# Reshaping a nanobody against a SLAP domain protein

The surface this nanobody covers on the SLAP domain-containing protein of *Companilactobacillus keshanensis* is built mainly from strands. It includes the nonpolar and aromatic side chains of Ile2, Val43, Tyr82, Met89 and Tyr91, along with polar Asn45 and Asn87 and charged Lys17, Glu88 and Glu106. All structures and binding changes here come from computation, not experiment.

Target sequence: MIRLQLAPNSDWKNDKKMVLDGVTYYRVSTNAWVKASDVYIYVYNKSKVRVNPDKNTRVIKPTGKLTDRALESSTDWKTDRYATINNEMYYRVSTEGFVKASEVHEYK

Starting nanobody: DVQLQASGGGSVQAGGSLRLSCVASQNIFSTTSGGWYRQVPGSQRERVALIFKKLIYYAGSVEGRFTISRDNAKNSIYLQMNNLKPEDSAVYYCRANYNRTYWGQGTQVTVSS

Co-folded model of the target and the binder:
Amino acid sequence: MIRLQLAPNSDWKNDKKMVLDGVTYYRVSTNAWVKASDVYIYVYNKSKVRVNPDKNTRVIKPTGKLTDRALESSTDWKTDRYATINNEMYYRVSTEGFVKASEVHEYK
Amino acid sequence: DVQLQASGGGSVQAGGSLRLSCVASQNIFSTTSGGWYRQVPGSQRERVALIFKKLIYYAGSVEGRFTISRDNAKNSIYLQMNNLKPEDSAVYYCRANYNRTYWGQGTQVTVSS
């Protein structure tokens, strides 16, 4: 199931999309719309990821802002959702911490 | 290492269609992001479409005209390009992210008016 995450930390299902004056909106209830730029789309998925061996991966907030945190290369982390943030794919590794899917890989 | 082989480029008139294919040497698209990028000489390579599990992204300039898809049995991703415009002319590259970033060779798409 594809879900929207509003800031702060509330989950909504959307059923319609519209573009108004070049701005994309999602409908979240009968008369409620949110800007696509204020939310991220995610899928619930528990898994495990390993940071790729070539470099550490920087952690971002769901807003897309970099944090001071990086995860060390070749270390293992649990994840519970993957998401699109700033037109890029991410895994969530902590309550508000995301890492690029291109810089980690799932393992078993 | 993973190898990517892109194909399907060519020349078409505006309004035409092309289908790009990218075959990976092993099963990587089921759990990693795959994507299509394009580049015009003198410009930066731009993201066209991404596919990652159940999520898909399109650049605004191609949404509604291009469709990315994946066939895990064939280790492949595809880009169906419909209603092509001269502005879509570029070298198209497929990309896969596994334990590192892999790029396919470019395939030229040329759309004449």
């Amino acid at each position: 199931m594809i879900r929207l995450q509003l800031a702060p930390n509330s989950d909504w299902k959307n059923d319609k999309k519209m573009v108004l004056d070049g701005v994309t909106y999602y409908r979240v209830s009968t008369n409620a719309w949110v800007k696509a730029s204020d939310v991220y789309i995610y899928v619930y998925n528990k898994s495990k990821v390993r940071v790729n061996p070539d470099k550490n991966t920087r952690v971002i907030k769901p807003t897309g802002k970099l944090t001071d945190r990086a995860l060390e290369s070749s270390t293992d982390w649990k994840t519970d959702r993957y998401a699109t943030i700033n037109n890029e794919m991410y895994y969530r590794v902590s309550t508000e911490g995301f890492v690029k899917a291109s810089e980690v890989h799932e393992y078993k | 290492d993973v190898q990517l082989q892109a194909s399907g480029g060519g020349s078409v008139q505006a309004g035409g269609s092309l289908r790009l294919s990218c075959v990976a040497s092993q099963n990587i698209f089921s759990t990693t992001s795959g994507g299509w990028y394009r580049q015009v000489p003198g410009s930066q390579r731009e993201r066209v479409a991404l596919i990652f599990k159940k999520l898909i992204y399109y650049a605004g300039s191609v949404e509604g005209r291009f469709t990315i898809s994946r066939d895990n049995a064939k280790n492949s991703i595809y880009l169906q390009m419909n209603n092509l415009k001269p502005e879509d002319s570029a070298v198209y590259y497929c990309r896969a992210n596994y334990n590192r970033t892999y790029w396919g060779q470019g395939t030229q798409v040329t759309v004449s008016s």

Numbering runs sequentially along each chain, without an antibody scheme. Each trial alters the baseline, the best design so far.

## 1. T31P and L50G

Binder Thr31, in CDR1, grazes target Tyr91 and Glu106, while Leu50, in CDR2, rests on target Met89. With T31P and L50G, computed binding goes down. Neither new residue keeps a steady contact, and binder Tyr98 leaves target His105. Glycine probably leaves Met89 less covered, though proline may also disturb CDR1.

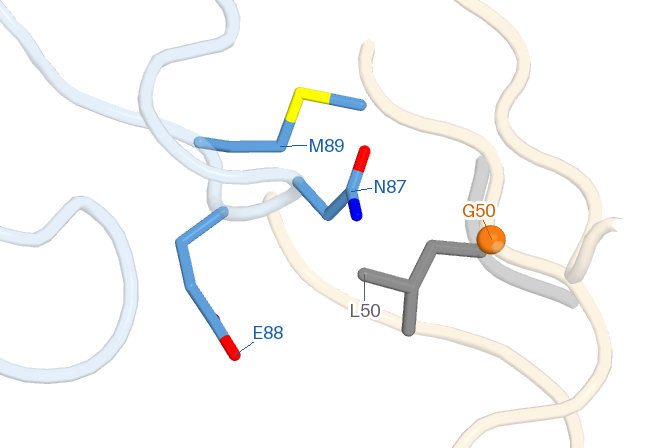
L50G near target Asn87, Glu88 and Met89, with the old side chain gray, the new residue orange and the target blue. The close-ups each come from a single predicted structure, whose polar contacts are dashed; some don't hold up in repeat predictions, and the text doesn't count them.

## 2. L55T and N97F

Binder Leu55, in CDR2, nestles among target Ile2, Val43, Tyr82, Ala83 and Met89, and Asn97, in CDR3, touches target Ser102. After L55T and N97F, the nanobody is predicted to bind far more weakly. No reliable complex emerges. Small, polar threonine plausibly suits this greasy patch poorly, but the added phenylalanine could contribute.

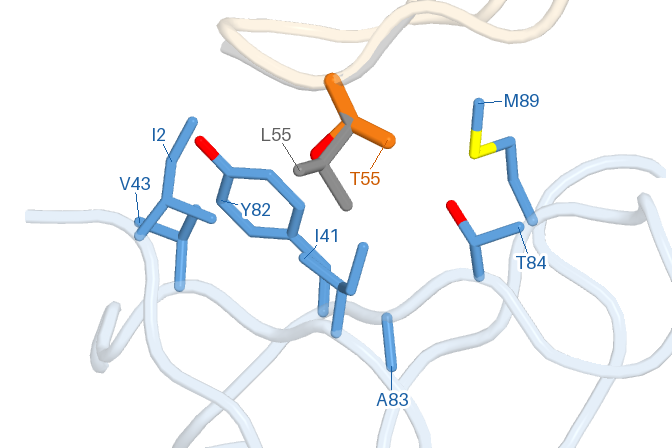
L55T overlaid on the baseline pose, near target Ile2, Val43, Tyr82 and Met89.

## 3. K54E and L55Q

K54E replaces a CDR2 lysine that lies against target Val43 and hydrogen-bonds through its backbone to target Tyr82. L55Q changes the neighboring leucine. By the model, this variant is much less likely to bind, and its placement is uncertain. Burying glutamine's amide among nonpolar groups may be costly, as may the charge reversal.

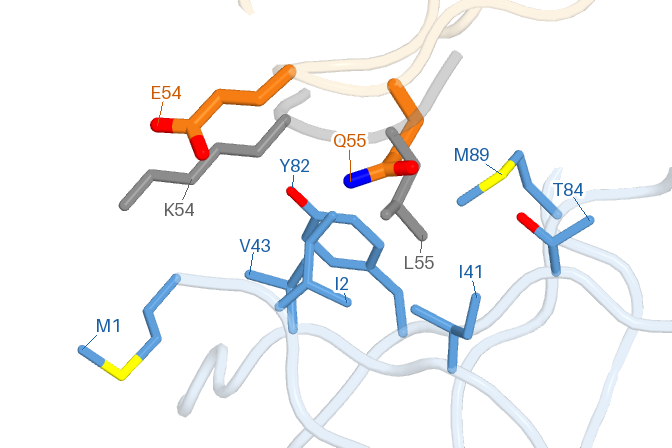
K54E and L55Q near target Ile2, Val43, Tyr82 and Met89.

## 4. F52Y and L55F

Binder Phe52, in CDR2, sits against target Tyr82, Met89, Tyr91 and Ala101. F52Y adds a hydroxyl, and L55F puts a ring in the leucine's patch. Computed binding drops sharply, with no dependable pose. Enlarging both residues may crowd their shared partners, Tyr82 and Met89.

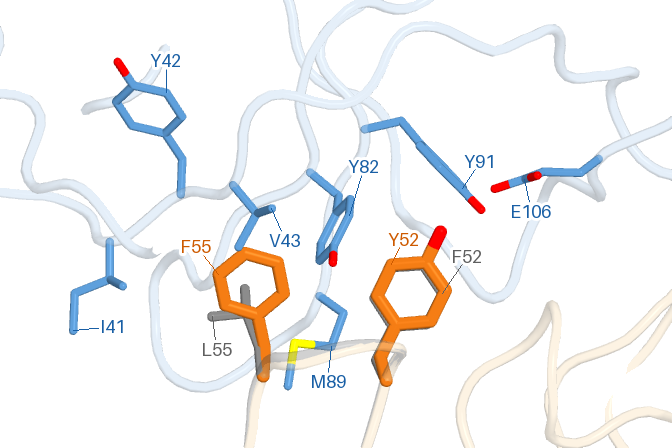
F52Y and L55F superimposed on the baseline pose, near target Tyr82, Met89 and Tyr91.

## 5. T32V and G34A

Neither Thr32 nor Gly34, in the binder's CDR1, steadily touches the target. With T32V and G34A, the nanobody is predicted to bind more tightly, and both replacements enter the baseline. The new residues make no steady contact either, so contacts do not explain the gain. Alanine restricts the backbone more than glycine and might steady the loop.

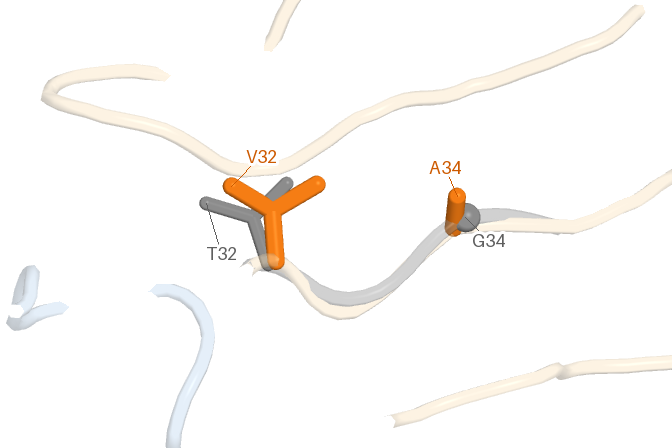
T32V and G34A, with no target residue close enough to draw.

## 6. T31V and K53D

Binder Lys53, in CDR2, hydrogen-bonds to target Asn45, leans on Tyr82 and forms a salt bridge with Glu106. K53D comes with T31V at the interface's edge. Computed binding falls steeply, and the model cannot settle on a complex. Aspartate would likely repel Glu106, which lysine attracts.

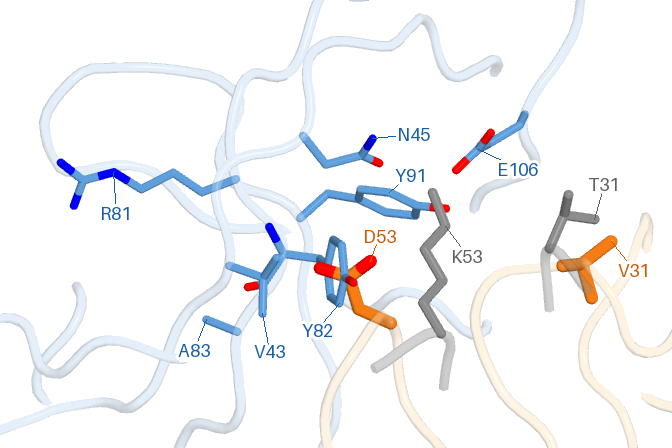
T31V and K53D laid over the baseline pose, near target Asn45, Tyr82 and Glu106.

## 7. L50Y and R100Y

L50Y replaces the leucine on target Met89, and R100Y a CDR3 arginine that brushes target Asn52. The pair is less likely to bind, by the model. Tyr50 still meets Met89, Tyr100 reaches target Pro53, and binder Lys53 gains target Tyr91. These contacts do not account for the decline, though a ring may fit position 50 awkwardly.

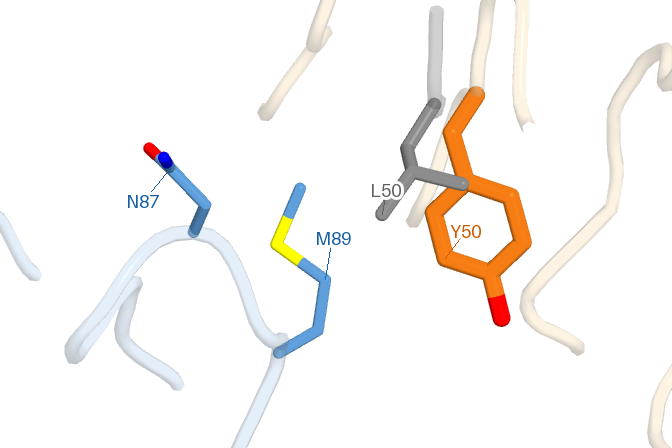
L50Y beside target Asn87 and Met89.

## 8. F52L and L55I

F52L and L55I keep both CDR2 residues around target Tyr82 and Met89 hydrophobic. The variant is predicted to bind much more weakly. Leu52 loses target Ala101, while Ile55 trades target Ile2 for Ile41 and Tyr42. Shape apparently matters as well as hydrophobicity.

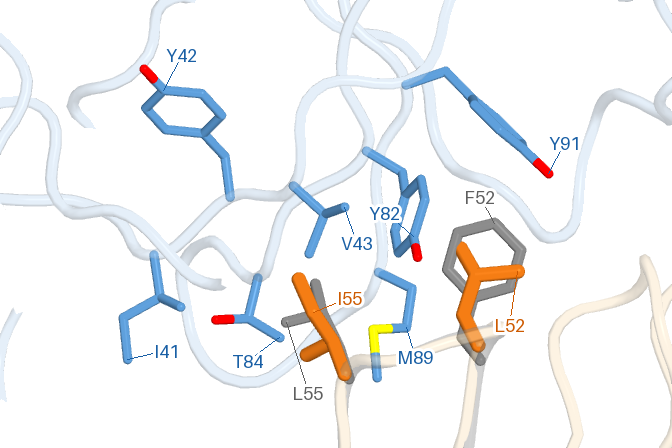
F52L and L55I near target Ile41, Val43, Tyr82, Met89 and Tyr91.

## 9. F52W and K53S

F52W enlarges the ring against target Tyr91, and K53S removes the lysine paired with target Glu106. Computed binding goes far down, leaving no trustworthy pose. Serine cannot form the salt bridge, and tryptophan's bulk may add to the cost.

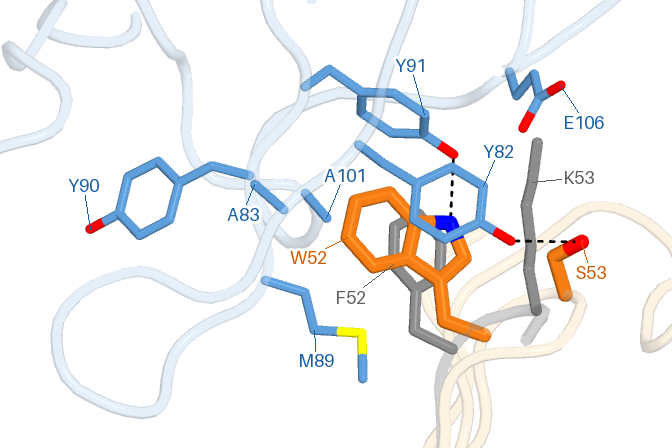
F52W and K53S near target Tyr82, Met89, Tyr91 and Glu106.

## 10. I56P and Y57V

In CDR2, binder Ile56 skims target Met89 and Tyr57 rests on target Asn87. I56P with Y57V is far less likely to bind, by the model, which finds no convincing arrangement. Proline lacks a backbone NH and could distort this stretch of CDR2.

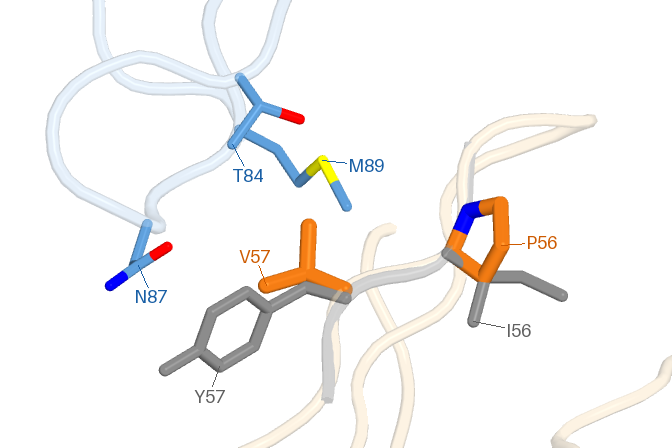
I56P and Y57V near target Thr84, Asn87 and Met89.

## 11. A34G and Y57E

A34G restores glycine at a position without steady contacts, and Y57E replaces the ring on target Asn87. Computed binding goes down. Glu57 only grazes target Thr84 and Asn87. Binder Arg47 shifts its hydrogen bond with Asn87 and yields its salt bridge with target Glu88 to binder Arg95, while Lys53 loses target Asn45. Poorer packing, a looser CDR1 or both may be responsible.

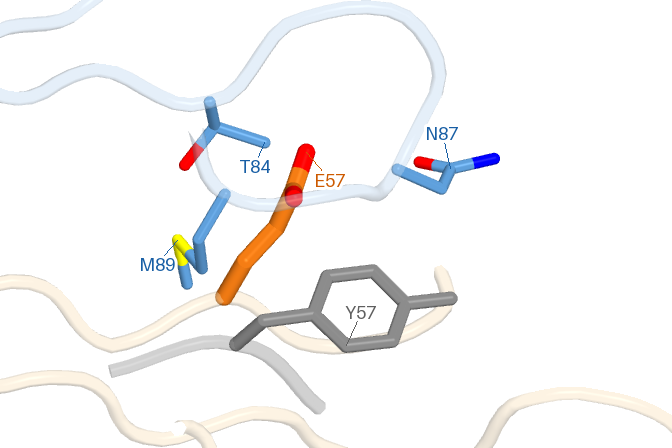
Y57E beside target Thr84, Asn87 and Met89.

## 12. S33T and K53N

Binder Ser33, in CDR1, lightly touches target Met89 and Ala101. S33T accompanies K53N, at the lysine reaching target Asn45 and Glu106. The result is predicted to bind far more weakly and cannot be placed reliably. Asparagine can hydrogen-bond, but probably lacks the length and charge needed here.

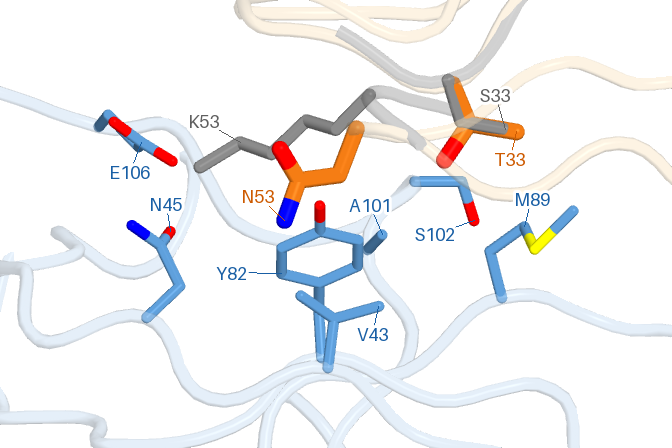
S33T and K53N overlaid on the baseline pose, near target Asn45, Met89, Ala101 and Glu106.

## 13. L55I and I56E

L55I moves the branch point of the leucine in the target's nonpolar patch, and I56E puts a charge where isoleucine skims target Met89. By the model, binding becomes less likely. Ile55 keeps target Val43, Tyr82 and Met89 but loses Ile2 and Ala83, and Glu56 has no steady partner. Isoleucine seems to fit less well than leucine.

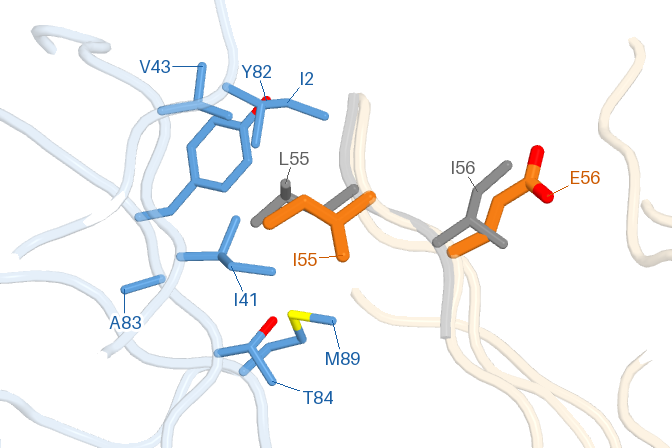
L55I and I56E near target Ile2, Val43, Tyr82 and Met89.

## 14. S33I and F52W

S33I and F52W enlarge binder residues that both touch target Met89 and Ala101. Computed binding declines. Ile33 presses on these and target Ser102, Trp52 adds target Tyr90, and Thr31 settles on target Glu106. However, binder Leu55 loses Val43 and Met89, and Lys53 loses Asn45. The extra bulk appears to displace its neighbors.

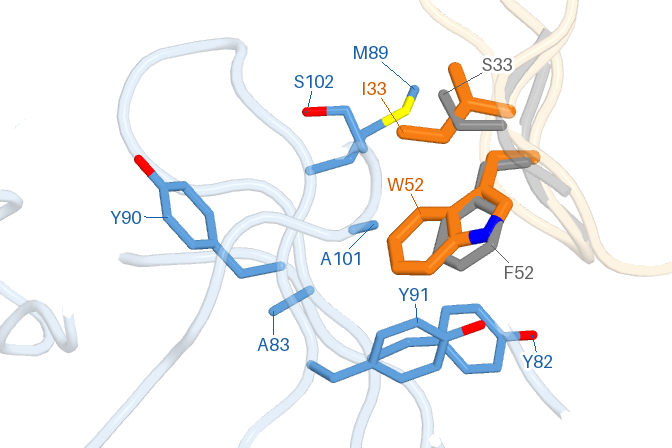
S33I and F52W near target Met89, Tyr90, Ala101 and Ser102.

## 15. F52I and R95H

F52I removes the ring between target Tyr82 and Tyr91, and R95H replaces a CDR3 arginine that brushes target Glu88. This design is predicted to bind much more weakly, with no credible pose. Isoleucine probably cannot reproduce the ring's flat packing, though the lost charge may matter too.

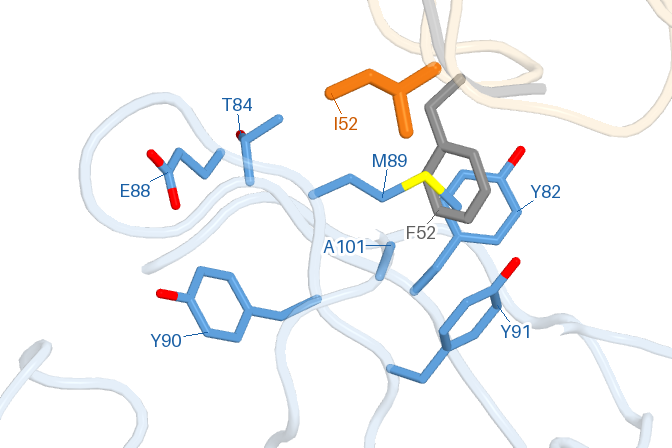
F52I among target Tyr82, Met89, Tyr91 and Ala101.

## 16. I56T and Y57V

I56T changes the isoleucine skimming target Met89, and Y57V the tyrosine on target Asn87. Computed binding goes up, and both replacements join the baseline. Thr56 still skims Met89, while Val57 fits against target Thr84, Asn87 and Met89. Binder Leu55 also gains Thr84, although Asn99 loses its backbone hydrogen bond to target Asn52. Compact valine may allow closer seating. Since trial 10 also carried Val57, its loss points to proline.

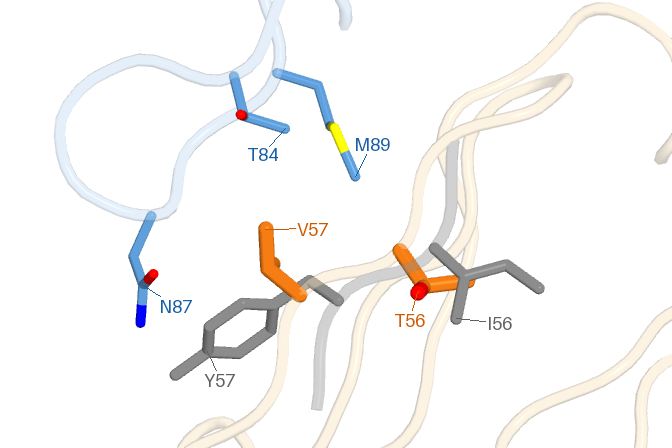
I56T and Y57V near target Thr84, Asn87 and Met89.

## 17. L55T and V57S

Binder Leu55 and Val57 now share target Thr84 and Met89. With L55T and V57S, the nanobody is much less likely to bind, by the model. Thr55 only grazes target Tyr82 and Met89, and Ser57 makes no steady contact. Binder Arg47, Leu50 and Lys54 also lose contacts, suggesting that small polar residues loosen this whole face.

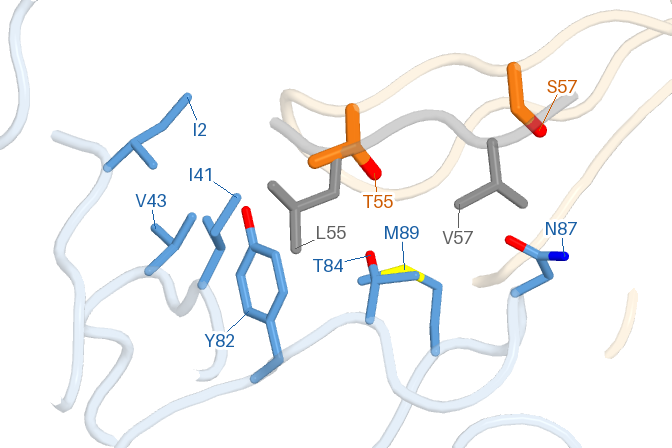
L55T and V57S near target Val43, Tyr82, Thr84, Asn87 and Met89.

## 18. L55F and N99I

L55F replaces the leucine in the nonpolar patch, and N99I a CDR3 asparagine on target His105. Computed binding is about unchanged, so the baseline stays. Phe55 adds target Ile41 and Tyr42, while Ile99 keeps His105, reaches Pro53 and regains the backbone bond to Asn52. Lost hydrogen bonds from binder Lys53 and Lys54 may offset these gains. Unlike in trial 4, Phe55 is accommodated, here with Phe52 intact.

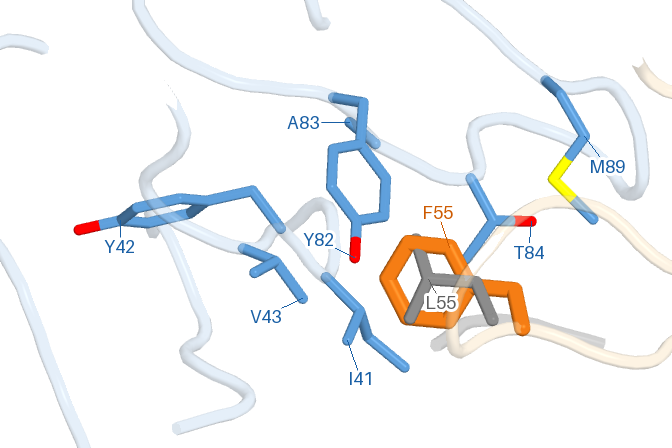
L55F near target Ile41, Tyr42, Val43, Tyr82 and Met89.

## 19. S33A and R100Y

S33A trims the serine grazing target Met89 and Ala101, and R100Y replaces the arginine brushing target Asn52. The variant is predicted to bind about as well as the baseline, and is not adopted. Ala33 just reaches Ala101, and Tyr100 rests on target Pro53. This tolerance suggests that L50Y drove the decline in trial 7.

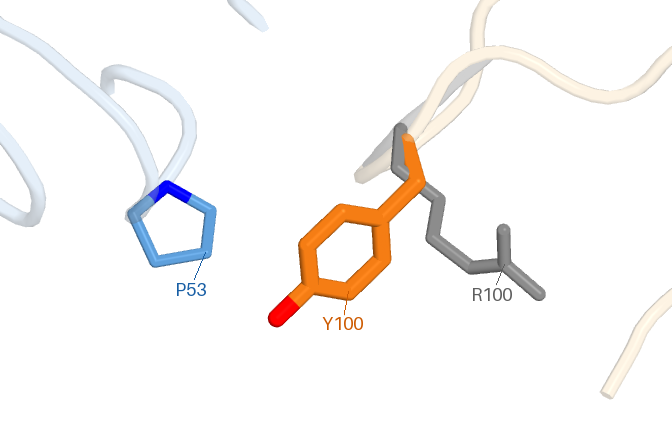
R100Y beside target Pro53.

## The resulting design

The best design comes from trial 16 and carries T32V, G34A, I56T and Y57V. It is predicted to bind far more tightly than the starting nanobody, with moderate confidence in the modelled interface.

Final nanobody: DVQLQASGGGSVQAGGSLRLSCVASQNIFSTVSAGWYRQVPGSQRERVALIFKKLTVYAGSVEGRFTISRDNAKNSIYLQMNNLKPEDSAVYYCRANYNRTYWGQGTQVTVSS

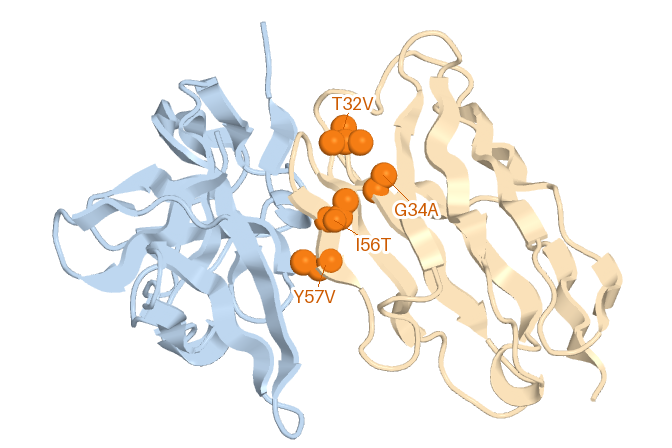
The final complex, with the target pale blue, the binder pale orange and side chains that differ from the start as orange spheres.

## What the predictions favor

Because replacements came in pairs, preferences at single positions are inferences. CDR2 carries the interface, and the predictions favor Phe52 against target Tyr82, Met89 and Tyr91, Leu55 in the patch around Ile2 and Val43, and a long, positive Lys53 reaching Asn45 and Glu106. Phenylalanine at 55 can be tolerated.

Around this core, they favor binder Leu50 on target Met89 and a compact, nonpolar Val57, preceded by Thr56, against target Thr84 and Asn87. Val32 and Ala34 help as a pair without steady target contact. The framework salt bridges from binder Arg47 to target Glu88 and Glu63 to Lys17 persist, though neither binder residue was varied.

The predictions argue against polar residues at 55, small polar or acidic ones at 57, proline at 56, losing the charge at 53, and resizing 50 or 52. Added contacts are of little apparent value when they displace the CDR2 interactions already in place.